# Substitutions in a minibinder against the BRCT domain of Borrelia recurrentis DNA ligase

A phenylalanine in a loop near the N terminus is the most distinctive residue of this site on the BRCT domain of Borrelia recurrentis DNA ligase. The binder is a helical protein of 65 residues that meets the domain mainly through its second helix. All structures and effects on binding described here are computed estimates, plausible perhaps, but not measured.

Target sequence: IDSSFLFGKKFCITGSFDEYSRHVLIDKITKKGAIFHSAVSRYLDFLLVGKSPGLKLKKANNLGIKILSLFDIKNLVNLDD

Starting binder: MSKKKLSKAEKERRRILRRRIRRLRREQNRLVKKHGGDIEKVFPEWMRLNNISSKAFIEIERLEQ

This is the structural model for those sequences.
């Protein structure tokens, strides 16, 4: 298994996604070695953003947290492996 | 533990990508400020800029991996 961008990365998720429910997506990403956090903090490595992201996007942006889309994640790893 | 020696070409590519990210972040900041700090009012355009920036970020991560 290749080292992946996601291994050891702390992430939170917000908004909705057409392809996966939130908990399915969390499960897939944590299987790649990422660590799920339920709230945005300065310690996050990234926030995964879908549609209608609400207050978590604003907080992450104010803290300078990297914002990634599902498309970005799919370009980094194969989620269906 | 990740130790990567980048070629001269890879270092130049990384520099270009970092400059692009800084420019896009400035554009995103201007867009949000123009609309009173309300990122939701500008979310489609803000996210379009973010997607370009995140692609550059990902390429840098790949170079350094």
């Amino acid at each position: 298994i290749d080292s992946s961008f996601l291994f050891g990365k702390k992430f939170c998720i917000t908004g909705s996604f057409d392809e996966y429910s939130r908990h399915v997506l969390i499960d897939k990403i944590t299987k790649k070695g990422a660590i799920f956090h339920s709230a945005v903090s300065r310690y996050l490595d990234f926030l995964l953003v879908g549609k209608s992201p609400g207050l978590k996007l604003k907080k992450a942006n104010n803290l300078g947290i990297k914002i990634l889309s599902l498309f970005d994640i799919k370009n980094l790893v194969n989620l269906d492996d | 533990m990740s130790k990567k020696k980048l070629s001269k070409a890879e270092k130049e590519r990384r520099r270009i990508l970092r400059r692009r990210i800084r420019r896009l972040r400035r554009e995103q900041n201007r867009l949000v400020k123009k609309h009173g700090g309300d990122i939701e009012k500008v979310f489609p355009e803000w996210m379009r800029l973010n997607n370009i920036s995140s692609k550059a970020f990902i390429e840098i991560e790949r170079l350094e991996q």

Each mutant is made from the running best, initially the starting binder, and compared with it.

## 1. I39L

I39L weakens predicted binding and is dropped. In helix 2, the binder's I39 rests against target L57 and N61, whereas leucine reaches only L57. The two side chains are equal in size, so the position of the branch probably matters.

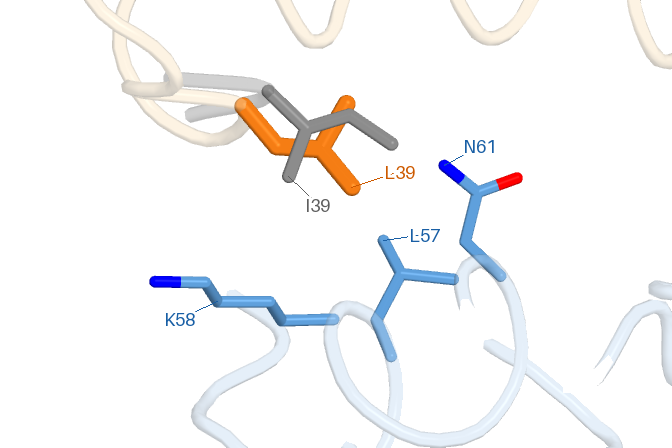
I39L, with the old side chain in gray, the new one in orange and target L57, K58 and N61 in blue. Here and below, any dashes link polar atoms that lie close in one sampled model; the text goes by what most predictions agree on, which may be fewer bonds.

## 2. I39F

With I39F, predicted binding is much weaker, and isoleucine stays. The mutant cannot be placed reliably on the target. A rigid ring may be too bulky for the space beside target L57 and N61.

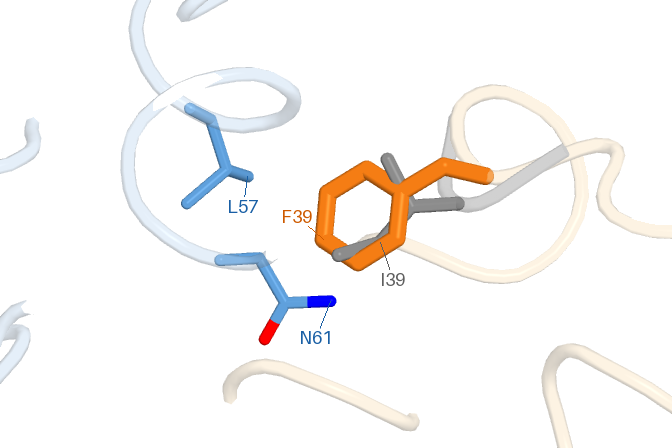
I39F laid onto the earlier design's pose, beside target L57 and N61.

## 3. E27K, F43E, N51T and S54F

Together, E27K, F43E, N51T and S54F give weaker predicted binding, and none is kept. In the running best, F43 lies against target V49, P53 and L57, S54 hydrogen-bonds to target D72, N51 grazes target S69, and E27 in helix 1 has no steady partner. The mutant's placement is uncertain. Putting a charge on the nonpolar patch under F43 is a plausible cause, but the four effects cannot be separated.

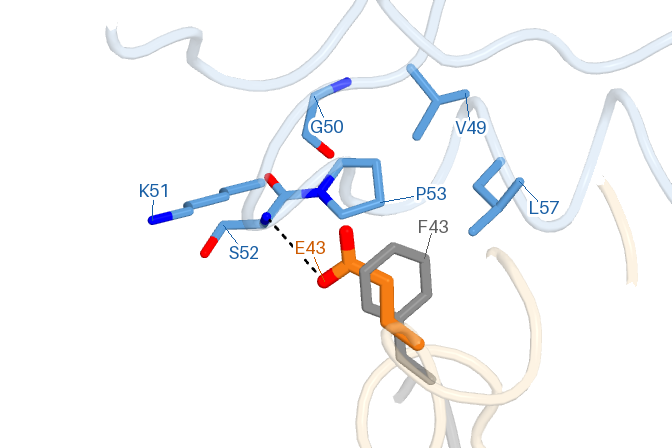
F43E with target V49, G50, K51, S52, P53 and L57.

## 4. K55N

Predicted binding is much weaker after K55N, so lysine is retained. The binder's K55, in helix 2, only brushes target F71, and the mutant has no dependable bound position. So slight a contact does not explain so large a loss.

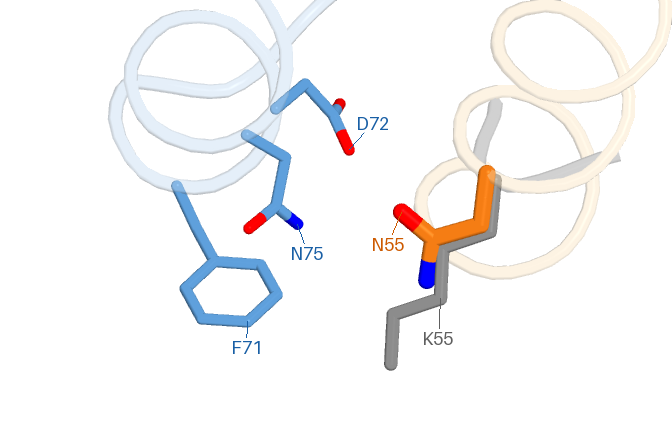
K55N superimposed on the earlier design's pose, near target F71, D72 and N75.

## 5. N51L

N51L leaves predicted binding about the same and is not adopted. Asparagine at this helix 2 position skims target S69, and leucine skims both S69 and D72. A nonpolar side chain presumably gains little from such light contact with polar neighbors.

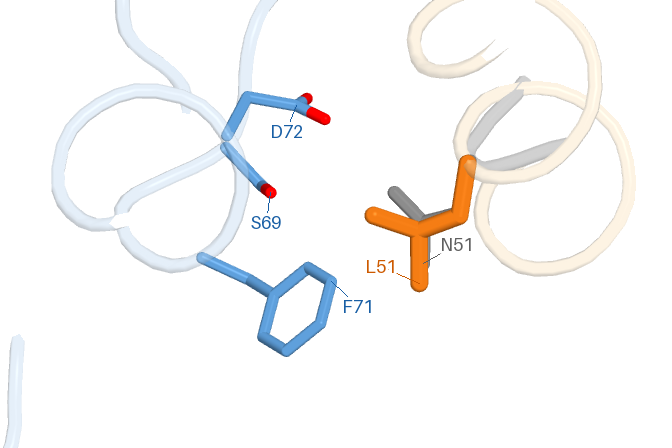
N51L beside target S69, F71 and D72.

## 6. F43D

F43D makes predicted binding much weaker and is discarded. The binder's phenylalanine covers target V49, P53 and L57, while the aspartate mutant has no trustworthy placement. A short, charged side chain probably cannot cover this hydrophobic patch, and is costly to remove from water.

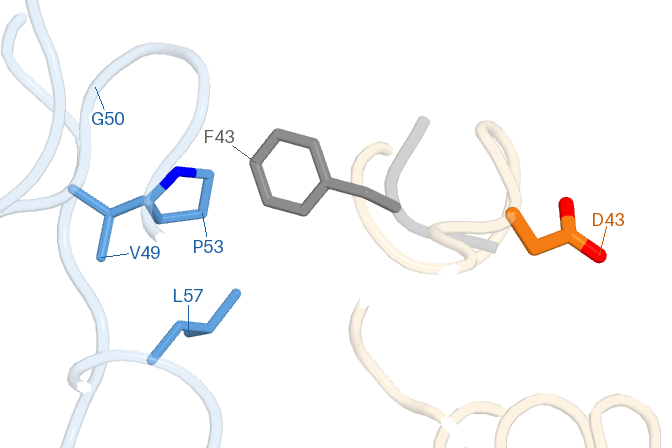
F43D laid onto the earlier design's pose, with target V49, G50, P53 and L57.

## 7. N51Q

Predicted binding is essentially unchanged by N51Q, and the running best stands. The longer amide trades a glancing contact with target S69 for one with D72, and neither appears to contribute much.

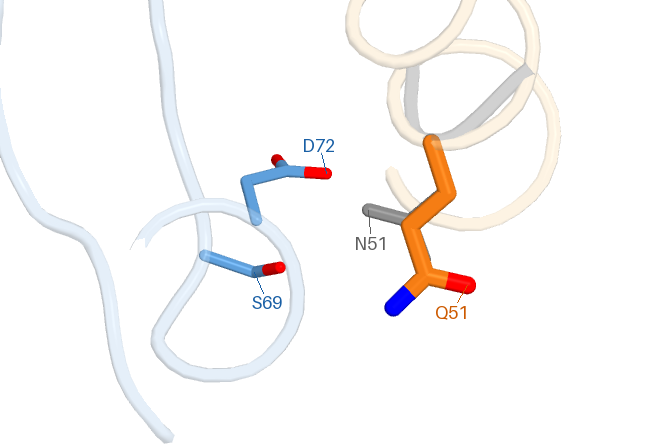
N51Q with target S69 and D72.

## 8. M47H

The M47H mutant has weaker predicted binding and is set aside. M47, in the binder's helix 2, leans on target loop residue S69, but with histidine the arrangement of the complex is uncertain. Flexible methionine may follow this surface more closely than a rigid, polar ring can.

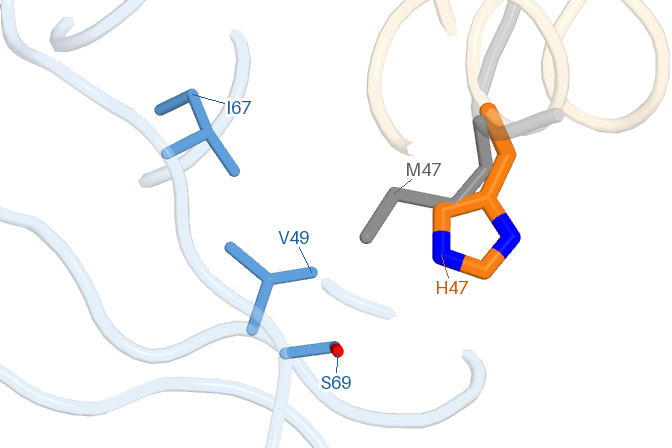
M47H near target V49, I67 and S69.

## 9. E40Q, W46Y, S54K and K55I

Combining E40Q, W46Y, S54K and K55I makes predicted binding much weaker, and all are dropped. Beforehand, binder W46 lies against target L57 and I67, S54 bonds to target D72, and E40 and K55 graze target G54 and F71, respectively. The mutant yields no reliable complex. The smaller ring at 46 may cover less nonpolar surface, and K55 is again replaced, but no single substitution can be blamed.

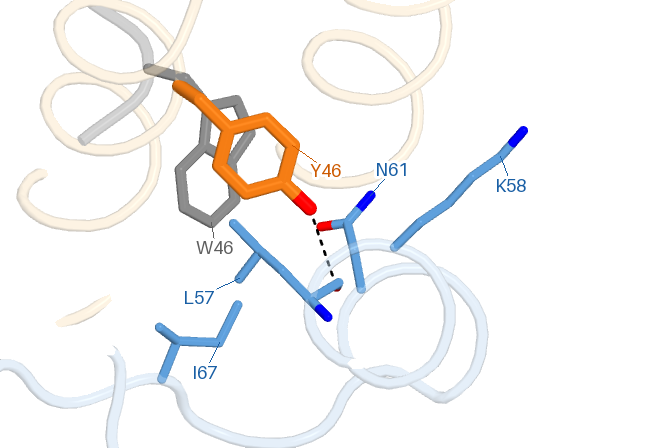
W46Y with target L57, K58, N61 and I67.

## 10. I58F

I58F weakens predicted binding, so isoleucine remains. This helix 2 position contacts target D72 and L76 before the substitution, and L68 and L76 after it. Elsewhere, binder E40 gains a hydrogen bond to the backbone of target G54 and binder N51 gains one to target S69, but binder F57 loses contact with target F5. The larger ring may disturb neighboring packing by more than the new bonds repay.

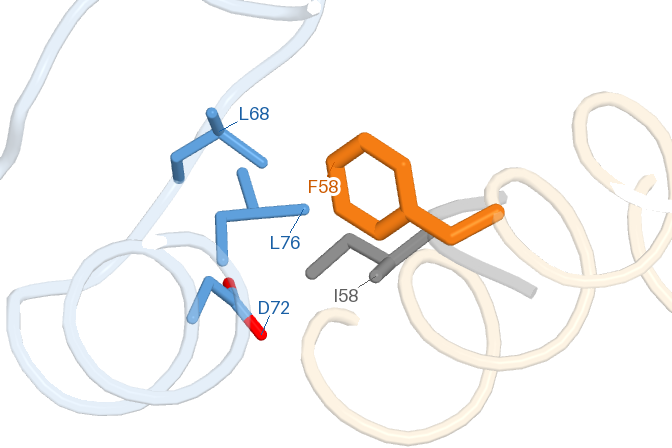
I58F beside target L68, D72 and L76.

## 11. E61L

E61L strengthens predicted binding, and this mutant becomes the running best. Near the end of helix 2, both glutamate and leucine lie against target F5. Binder Q65 now also meets that ring, while binder F57 leaves it. The likely gain is chemical, since a nonpolar side chain suits an aromatic ring better than a carboxylate does.

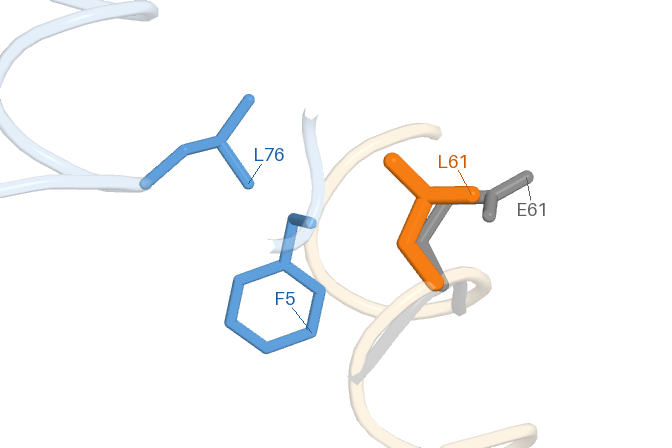
E61L with target F5 and L76.

## 12. Q65Y

Predicted binding is stronger with Q65Y, which is carried forward alongside L61. Glutamine at the binder's C terminus touches target F5 and hydrogen-bonds to the backbone of target S3. Tyrosine keeps only the F5 contact. Packing between rings may be worth more than a hydrogen bond at the chain's end, where water can compete.

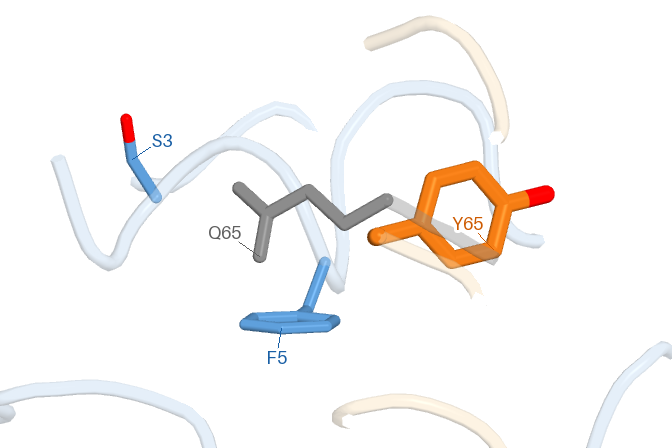
Q65Y beside target S3 and F5.

## 13. N51S, S54F, L61W and R62Y

The set N51S, S54F, L61W and R62Y gives stronger predicted binding, and all four enter the running best. Binder position 54 gives up its hydrogen bond to target D72 and, as phenylalanine, nestles against L68, D72 and L76, while binder S51 takes over bonding to D72. Binder W61 reaches target S4 as well as F5. The hydrogen bond from binder position 62 moves from the backbone of target N75 to that of F5.

The binder also shifts on the target. Its E40 meets target P53 and bonds to the G54 backbone, and its F57 returns to target F5. Binder I39, N50 and I58 lose packing against target K58, I67 and D72, respectively.

The aromatic rings plausibly bury more surface while serine keeps D72 paired, though no substitution can be credited alone. S54F also occurs in mutant 3, where predicted binding is weaker, so a group's outcome is a poor guide to each member.

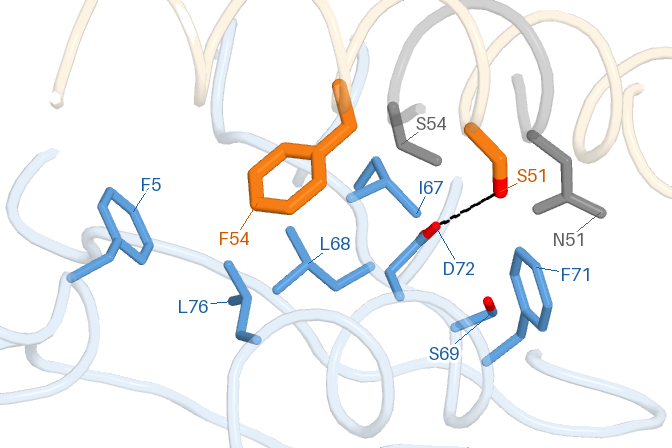
S54F and N51S with target F5, I67, L68, S69, F71, D72 and L76.

## 14. F43A

With F43A, predicted binding is much weaker, and phenylalanine is kept. Alanine removes the ring that covers target V49, P53 and L57, and the binder can no longer be positioned with confidence. Since alanine adds no charge, losing the ring appears to be damaging in itself.

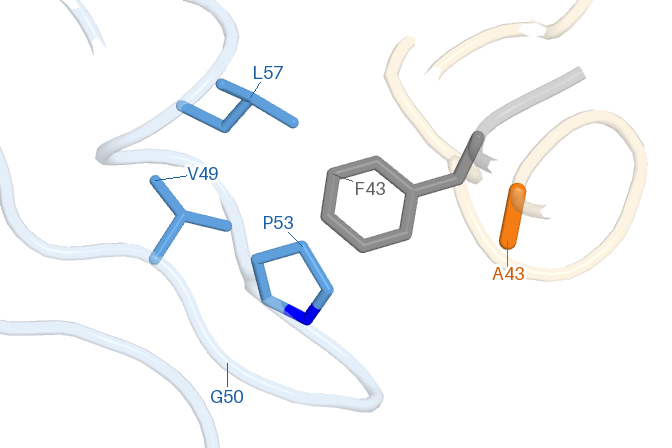
F43A with target V49, G50, P53 and L57.

## 15. E40S, F43M, F54W and F57Y

Introducing E40S, F43M, F54W and F57Y leaves predicted binding much weaker, and the running best is unchanged. Serine at binder position 40 loses the contacts with target P53 and G54. Methionine at 43 keeps target L57 but not V49 or P53. Tryptophan at 54 retains target L68 and D72 and exchanges L76 for F5 and K66, while tyrosine at 57 preserves the contacts with target F5 and K66. Thinner coverage around target P53 would fit the other F43 mutants, but is not isolated here.

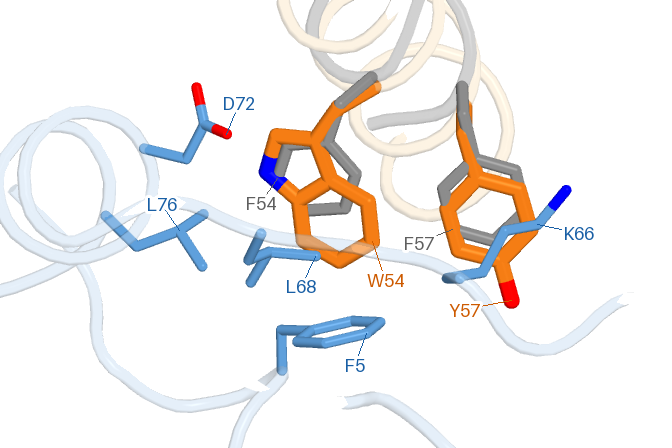
F54W and F57Y with target F5, K66, L68, D72 and L76.

## 16. I58T

I58T gives weaker predicted binding and is not kept. Both side chains touch target F5 and L76, so a change of partners does not explain the result. Threonine is smaller and more polar, and probably fills this hydrophobic space less well.

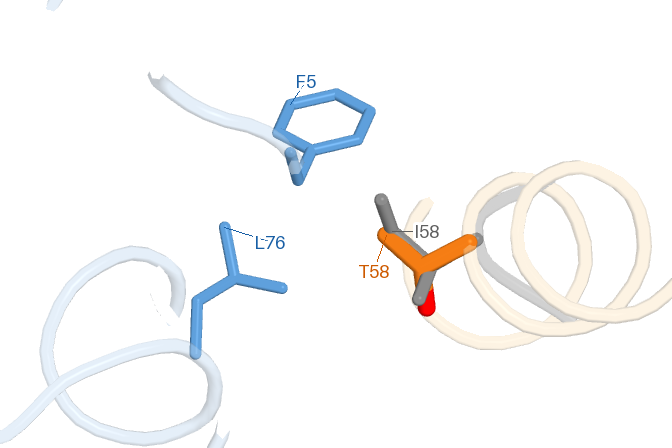
I58T beside target F5 and L76.

## The final binder and what the target favors

Mutant 13 is the best design overall, with much stronger predicted binding than the start and a confidently modelled interface. It differs from the start by N51S, S54F, E61W, R62Y and Q65Y.

Final binder: MSKKKLSKAEKERRRILRRRIRRLRREQNRLVKKHGGDIEKVFPEWMRLNSISFKAFIEIWYLEY

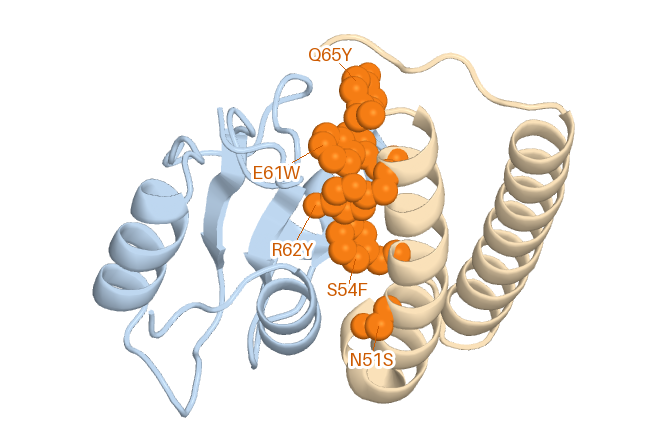
The final complex, with the target in pale blue, the binder in pale orange and side chains that differ from the start as orange spheres.

The predictions favor a helix that covers two hydrophobic areas. At one, binder F43 lies on target V49, P53 and L57, flanked by branched I39 and aromatic W46, with flexible M47 reaching target I67, L68 and S69. At the other, binder F54, F57, I58 and W61 cover target F5, L68 and L76. Position 61 favors a nonpolar residue over glutamate. Tyrosine at 65 helps when introduced, although it is not among the final contacts.

Hydrogen bonds accompany this packing. Binder R25 and S51 pair with target N61 and D72, and binder E40, N50 and Y62 reach the target backbone at G54, I67 and F5, respectively.

The predictions disfavor acidic or small residues at binder position 43, leucine or phenylalanine at 39, histidine at 47, and phenylalanine or threonine at 58. They also favor keeping K55, for reasons its contacts do not reveal.